Interviewer: The target is a Fido domain-containing protein from Myxococcus fulvus.

Its sequence is: MGQPASYAALLSMERLKELNARALRRSAQPIHPGQSHFDDAEATLGNAWTATMYDVAGEEMPEIVFGSYVLYYFATKQVFPDANKRTGWYAFLDVLATIDVTVNASDDEAAKFVMDIANKVIADVEGIVGWVMPRLVELKRTPVLVPTGATKLQSI

The starting minibinder is: MTEEQERRFRLYLRIAGYSAKALERYYDKLIESEDGDERDEIKELMREILGSKEEFIDRAKEILEQ

The two are predicted to dock like this:
């Protein structure tokens, strides 16, 4: 078993840093990460990828399984000094977006879900997948607007 | 079919297939469960996964009709 394809096609460290920065903008007094936190985050992504490769479900839908391990680790660990839960949720949605799906949940429902992961009410990745699967919907992308205004892509 | 239609068709079938695998695993949990509340929760989750699976299959069928 050689591995490694890179998980970066699903979520790069550059993107993860951007997502944590976005999450911090919602904090009143954010604590910003340093290089050791970035090293820890990179190790965390590697651990999630390894877990995905050894998960039977990861062979069929690696994106959902990898995203779920990322969410699980960020919701349950202190990887960054701040905003780990929100960062994990944003990262999960970004991974799902690579296969053009997202989660049909309100902000309040998503916050409760992530808190349930953090509190071990949802105690493993299988529980995350069970919550997510019935809520998966196709990610609808805004059509590129052209000057004519007559073209609509929303009905596709 | 266009390339985009083919990509979406394959994606919808992959998701429906994964849903079916999840249903098998939750069914295994259901038959091992002895707690009535837990069994009810598993059944409800399985019904929701089935609904989602049917939706993606319907979208795949729509592509074939274009």
């Amino acid at each position: 078993m050689g591995q490694p394809a890179s998980y970066a096609a699903l979520l790069s460290m550059e993107r993860l840093k951007e997502l944590n920065a976005r999450a911090l903008r919602r904090s009143a007094q954010p604590i910003h990460p340093g290089q050791s936190h970035f090293d820890d985050a990179e190790a965390t992504l590697g651990n999630a990828w390894t877990a995905t490769m050894y998960d039977v479900a990861g062979e069929e839908m690696p994106e959902i399984v990898f995203g779920s391990y990322v969410l699980y680790y960020f919701a349950t660990k202190q990887v960054f000094p701040d905003a780990n839960k929100r960062t994990g949720w944003y990262a999960f949605l970004d991974v799902l977006a690579t296969i053009d799906v997202t989660v049909n949940a309100s902000d309040d429902e998503a916050a409760k879900f992530v808190m349930d992961i953090a509190n071990k009410v949802i105690a493993d990745v299988e529980g995350i997948v069970g919550w997510v699967m019935p809520r998966l919907v196709e990610l609808k992308r805004t059509p590129v607007l052209v000057p004519t205004g007559a073209t609509k892509l929303q009905s596709i | 079919m266009t390339e985009e239609q083919e990509r979406r068709f394959r994606l919808y079938l992959r998701i429906a297939g994964y849903s079916a695998k999840a249903l098998e695993r939750y069914y295994d949990k259901l038959i091992e469960s002895e707690d009535g509340d837990e069994r009810d929760e598993i059944k409800e989750l399985m019904r929701e996964i089935l609904g989602s699976k049917e939706e993606f299959i319907d979208r795949a069928k729509e592509i074939l009709e274009q």

All structures and outcomes discussed here are computed, not measured. What do the binder mutations K29R and E48L do in the first round?

Designer: They leave predicted binding about the same, so the starting design remains our reference, the best design so far. Like the lysine before it, binder Arg29 lies against target Glu126 and forms a salt bridge with it. Binder position 48 touches target Pro134 as either glutamate or leucine.

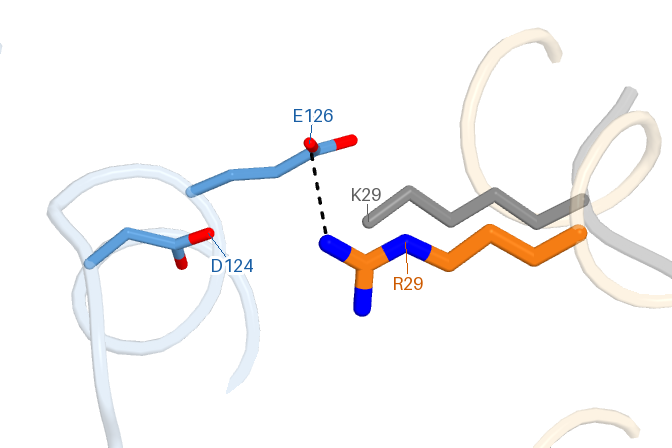
K29R beside target Asp124 and Glu126, with the old side chain in gray, the new one in orange and target residues in blue. Here and below, any dashes link polar atoms that lie close in one sampled model; the description keeps to bonds found in a majority of the models.

Interviewer: What about G51R, in the binder's second helix?

Designer: Predicted binding is essentially unchanged, and the mutation is not kept. Neither glycine nor arginine makes a lasting contact with the target from here. Binder Ile15 picks up a contact with target Leu136, to no evident benefit.

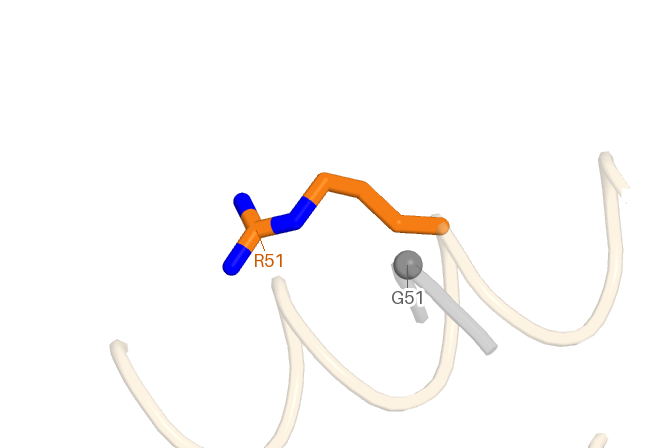
G51R, with no target residue near enough to be drawn.

Interviewer: How do L11K and R14W fare together?

Designer: The pair is predicted to weaken binding and is dropped. In the reference, binder Leu11 rests against target Asp100, and binder Arg14 just grazes target Ile99. The mutant cannot be placed reliably on the target, so there are no new contacts to interpret, and either mutation could be responsible.

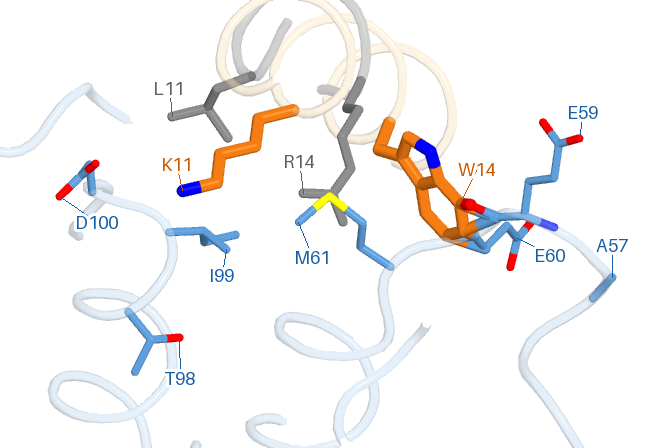
L11K and R14W, with target residues including Glu60, Met61, Ile99 and Asp100.

Interviewer: And Y18I with Y26K?

Designer: Weaker binding is predicted, so the reference stands. Binder Tyr18 touches target Met61 and Ile64, whereas isoleucine touches Met61 and Met133. Binder Lys26 gains a salt bridge to target Glu126, but gives up the tyrosine's hydrogen bond to that residue's backbone and its contact with target Gly130. The two rings may cover this surface better, though their contributions can't be separated.

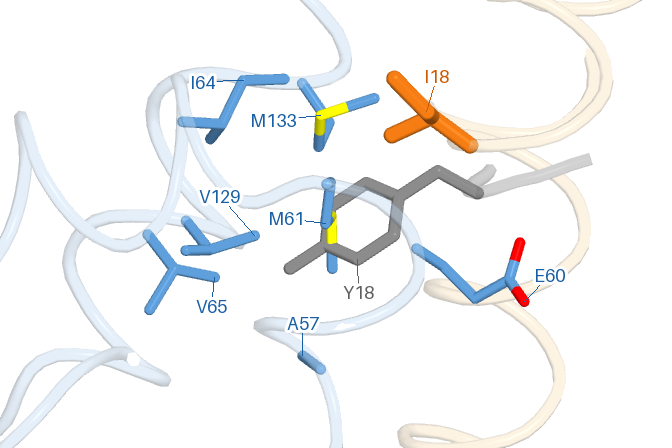
Y18I among target residues including Met61, Ile64 and Met133.

Interviewer: What happens with I15Y alone?

Designer: It is predicted to weaken binding greatly, and we keep the isoleucine. Binder Ile15 sits against target Val101, a pairing of two compact hydrophobic side chains. With tyrosine, no dependable bound arrangement emerges. My inference is that a long ring with a polar tip does not fit this space.

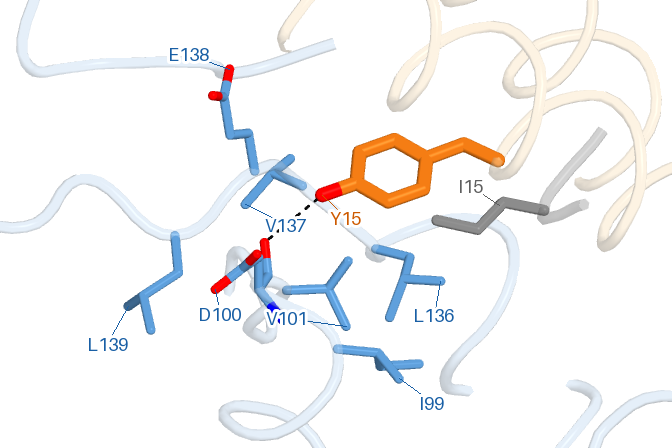
I15Y, with target residues including Ile99, Val101 and Leu136.

Interviewer: The next round has R7K and R59K. What is the result?

Designer: There is no appreciable change in predicted binding, and both arginines stay. Binder Lys7 preserves the salt bridge to target Asp100, which suggests that either positive side chain serves. Binder position 59 has no persistent target contact in either version.

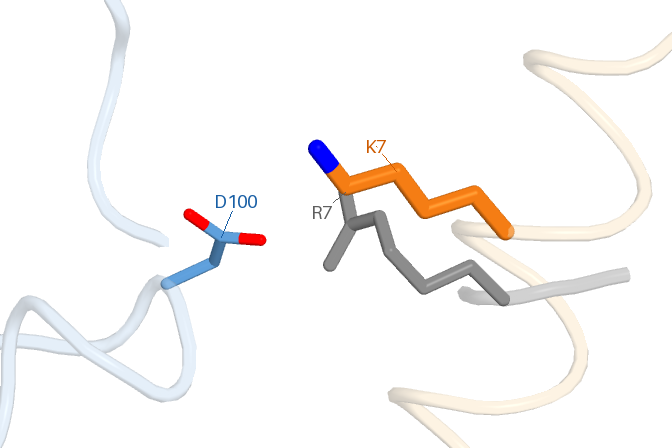
R7K next to target Asp100.

Interviewer: What does Y18F do?

Designer: This mutation is predicted to strengthen binding, and it gives us a new reference. Binder Phe18 keeps the tyrosine's contacts with target Met61 and Ile64 and adds Ala57, Val65, Val129 and Met133. All of these are nonpolar, so removing the hydroxyl probably lets the ring settle among them without burying a polar group. Elsewhere, binder Ile15 gains a contact with target Leu136, while binder Phe56 loses one with target Val137.

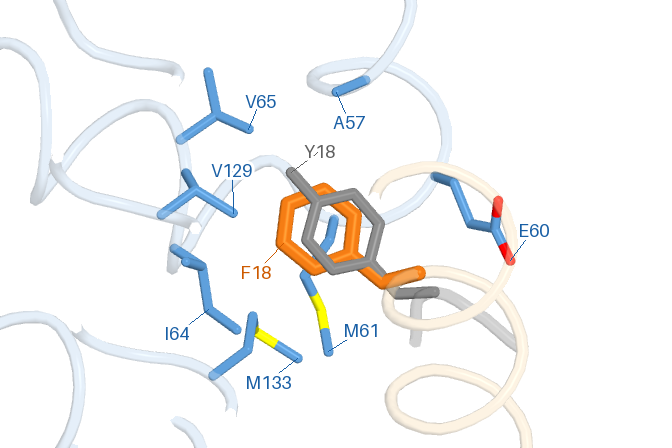
Y18F among target Ala57, Glu60, Met61, Ile64, Val65, Val129 and Met133.

Interviewer: On that background, how do L11V and E32A do?

Designer: They are predicted to strengthen binding, and both are carried forward. In the Phe18 design, binder Leu11 touches target Ile99; valine meets target Asp100 and Glu138 instead. Binder Arg14 now lies against target Ile99 and hydrogen-bonds to its backbone, leaving target Met61 and Glu63. Binder Ile15 gains a contact with target Val101, and binder Arg7 loses its salt bridge to target Asp100.

The smaller valine may let its neighbours rearrange. Binder position 32 has no stable target contact before or after, but alanine could favor the helix, so neither mutation gets sole credit.

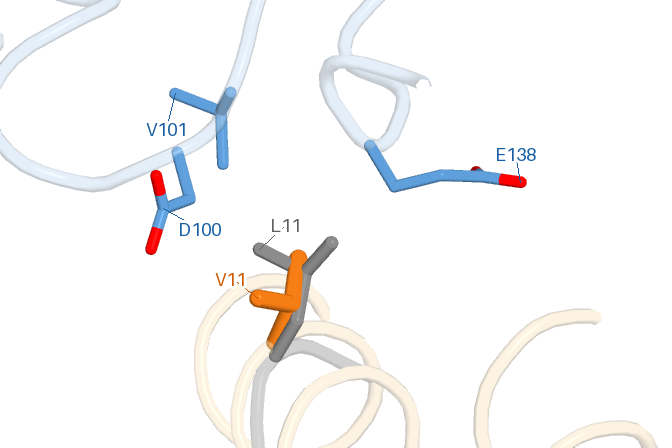
L11V near target Asp100, Val101 and Glu138, with the old binder laid onto the new pose.

Interviewer: What comes of F18H with L45Q?

Designer: Much weaker binding is predicted, and neither is kept. Binder His18 still touches target Met61, Ile64 and Met133, but lacks the phenylalanine's contact with target Ile99. Binder Gln45 stays against target Gly130 and adds a hydrogen bond to its backbone, while losing target Pro134. Among other changes, binder Ser52 gains a hydrogen bond to the target backbone and binder Arg14 loses one. Both mutations put polar groups against largely nonpolar surface, which probably costs more than the new hydrogen bonds repay.

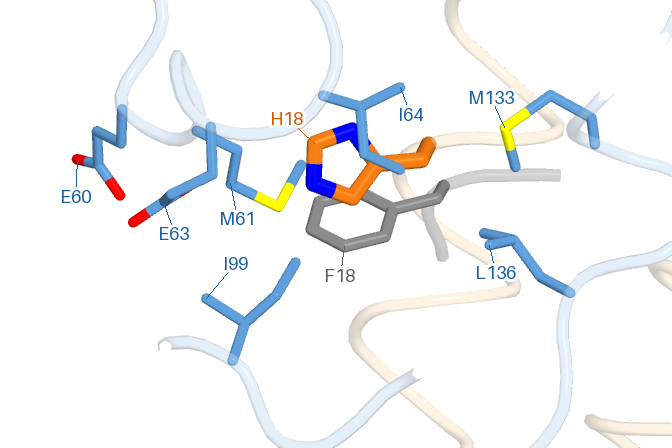
F18H, with target residues including Met61, Ile64, Ile99 and Met133.

Interviewer: And I31V together with E48R?

Designer: Predicted binding holds level, so the reference is unchanged. Binder position 31 does not engage the target with either side chain. Binder Arg48 touches target Pro134 as the glutamate does, and brings a positive charge near target Arg135 without an obvious net penalty.

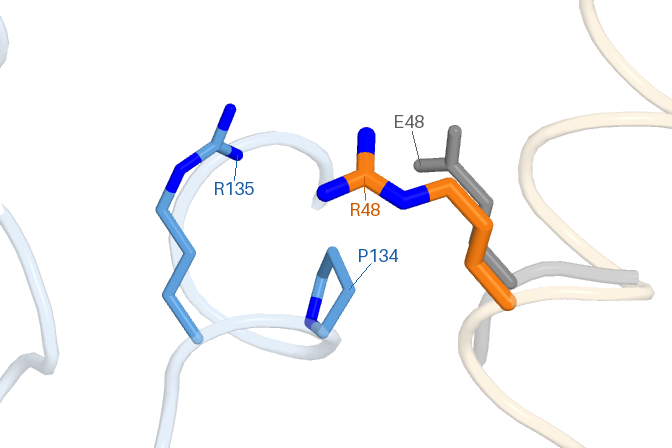
E48R beside target Pro134 and Arg135.

Interviewer: How does a round with V11F and I49Q turn out?

Designer: It is predicted to weaken binding sharply, and we discard it. In the reference, binder Val11 meets target Asp100 and Glu138, and binder Ile49 covers target Met133 and Pro134. The mutant has no trustworthy pose. Phenylalanine may crowd its site, glutamine may spoil a hydrophobic contact, or both.

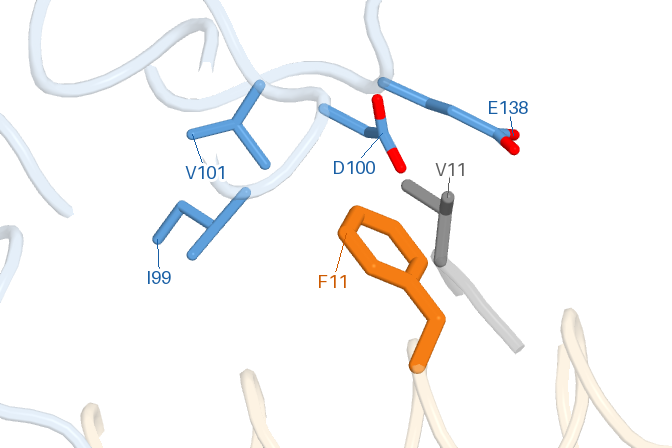
V11F, with target Ile99, Asp100, Val101 and Glu138.

Interviewer: What about A22P and E48M?

Designer: Together they are predicted to strengthen binding, and this design becomes the reference. Binder Pro22 keeps the alanine's contact with target Met133 and adds Val129, while binder Met48 stays on target Pro134. The pose shifts: binder Val11 moves from target Asp100 and Glu138 to Ile99, and binder Arg14 loses its hydrogen bond there. Binder Arg7 regains its salt bridge to target Asp100, although binder Glu4 also comes near that like charge.

Proline often disrupts a helix, but here its ring may fill a hydrophobic gap. Methionine may also suit target Pro134, and neither mutation is tested alone.

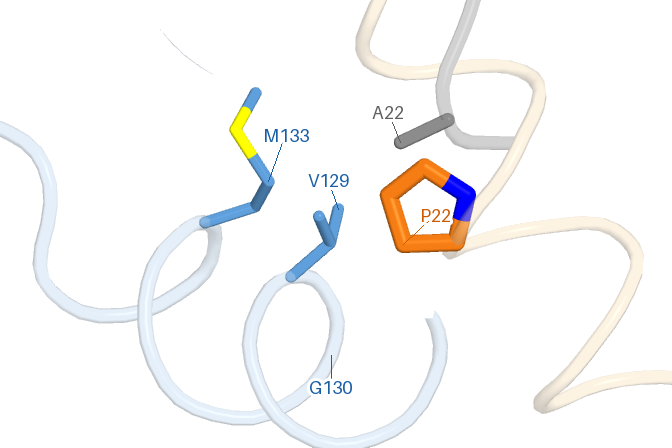
A22P beside target Val129, Gly130 and Met133.

Interviewer: What is the effect of Y27F?

Designer: Binding is predicted to stay much as it is, and the tyrosine remains. Neither ring makes sustained contact with the target. Binder Pro22 loses its contact with target Val129, and binder Arg25 its salt bridge to target Asp124, at no clear cost. Unlike at position 18, there seems to be no target pocket to reward removing the hydroxyl.

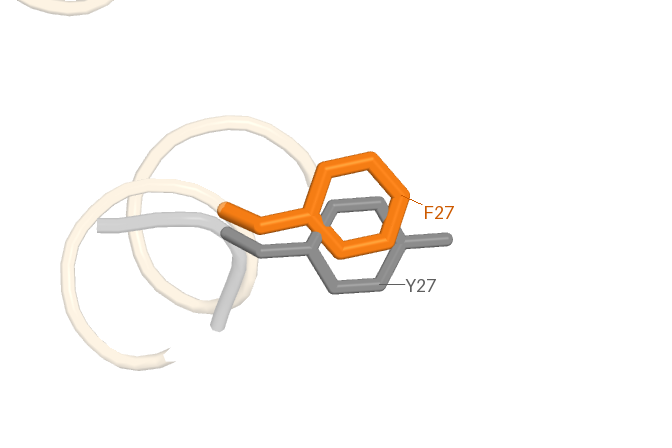
Y27F, with no target residue close enough to appear.

Interviewer: And R47I with F56W?

Designer: That combination is predicted to weaken binding severely, so it is set aside. Binder Arg47 has no regular partner on the target, whereas binder Phe56 nestles against target Val101, Leu136, Val137 and Glu138. No reliable complex emerges for the mutant. Tryptophan may be too large for that site, but an effect of R47I on the binder itself can't be excluded.

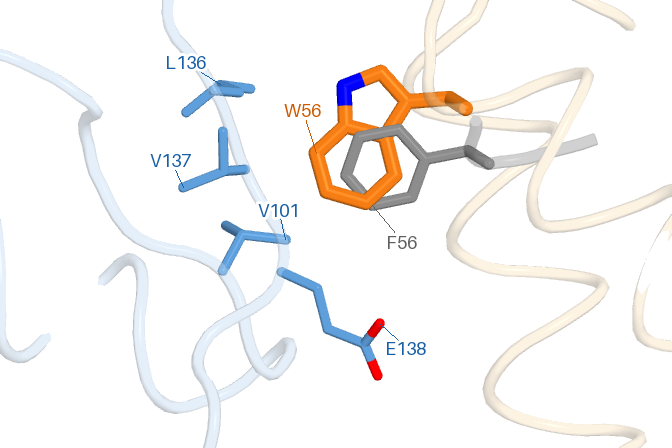
F56W, with target Val101, Leu136, Val137 and Glu138.

Interviewer: How do R25K and G51D compare with the reference?

Designer: They are predicted to weaken binding and are not adopted. Binder Arg25 forms salt bridges with target Asp124 and Glu126, plus a hydrogen bond to the Glu126 backbone. Lysine retains only the packing and salt bridge with Glu126, and binder Pro22 loses target Val129. Binder Asp51, like the glycine, makes no lasting contact. Arginine's ability to reach several acceptors may matter, but the Asp124 and Val129 contacts also vanish harmlessly with Y27F, so the backbone hydrogen bond or G51D could be the difference.

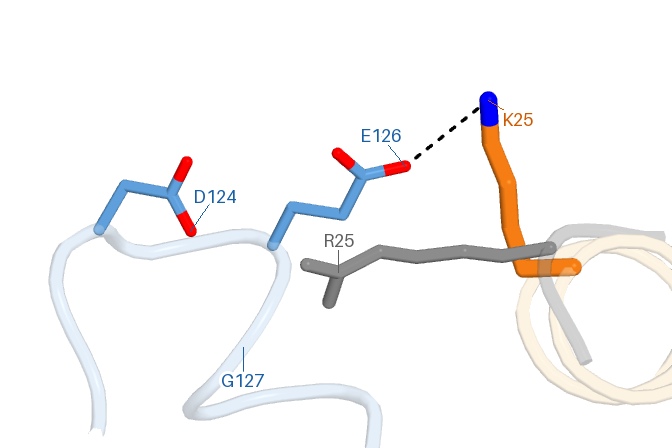
R25K near target Asp124, Glu126 and Gly127.

Interviewer: What does Y12W give?

Designer: A large weakening of binding is predicted, so we keep Tyr12. That binder tyrosine hydrogen-bonds to target Glu138. Tryptophan loses the bond and instead lies against target Val101, Leu136, Val137 and Glu138. The pose shifts, and binder Ile15, Phe18 and Lys21 lose contact with target Met61, Glu60 and Ala57, respectively. Despite some new contacts elsewhere, the larger ring seems to draw the first helix away from that part of the target.

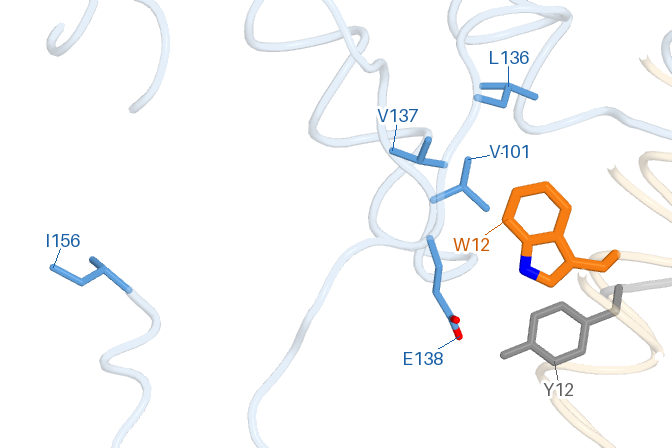
Y12W, with target residues including Val101, Leu136, Val137 and Glu138.

Interviewer: And F56V?

Designer: It is predicted to weaken binding greatly, and the reference stands. Binder Val56 holds none of the phenylalanine's contacts with the target strands. The binder shifts, its Glu4 and Arg7 moving toward target Glu138, while its Val11 and Arg14 leave target Ile99 and Met61. Valine is probably too short to anchor the second helix. Taken with the tryptophan round, this suggests a site that prefers the size of phenylalanine.

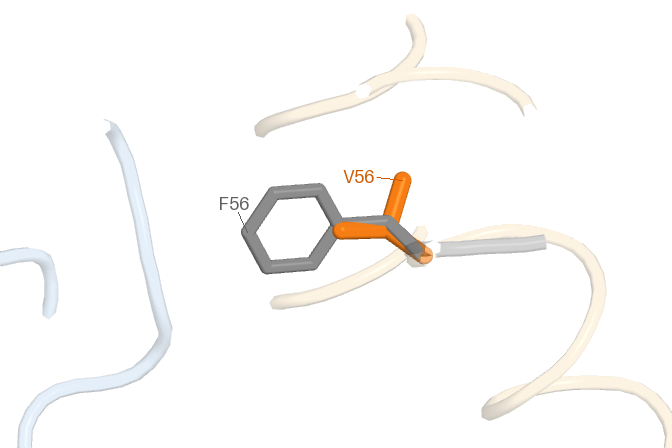
F56V, with the old binder laid onto the new pose and no target residue near enough to be drawn.

Interviewer: Which design is best overall?

Designer: The one carrying L11V, Y18F, A22P, E32A and E48M. It is predicted to bind far more strongly than the start, and its interface is modelled with confidence.

Its sequence is: MTEEQERRFRVYLRIAGFSAKPLERYYDKLIASEDGDERDEIKELMRMILGSKEEFIDRAKEILEQ

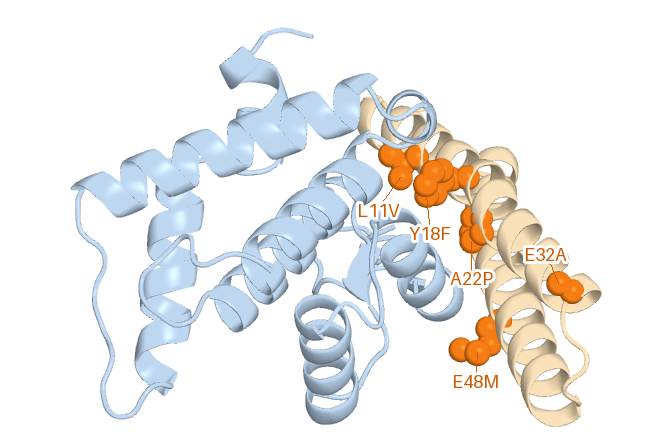
The whole final complex, with the target in pale blue, the binder in pale orange and side chains that differ from the start as orange spheres.

Interviewer: So what does this target want from a binder?

Designer: The predictions favor two phenylalanine anchors. Binder Phe18 sits among target Ala57, Met61, Ile64, Val129 and Met133, and binder Phe56 covers target Val101 and Leu136 through Glu138. Around them, the favored design has compact nonpolar side chains at binder positions 11, 15 and 22, with Leu45 and Ile49 against target Pro134. Apart from position 15, the evidence for these surrounding residues comes from paired mutations.

The target's acidic residues take polar partners: binder Tyr12 hydrogen-bonds to target Glu138, binder Arg25 engages target Asp124 and Glu126, and arginine or lysine at binder position 7 pairs with target Asp100. Binder position 48 tolerates varied side chains.

The predictions argue against bulkier rings at binder positions 12 and 15, a hydroxyl on the ring at 18, and a small side chain at 56. Less certainly, because those mutations come in pairs, they also disfavor extra bulk at 11 and 56, histidine at 18, and polar replacements at 45 and 49.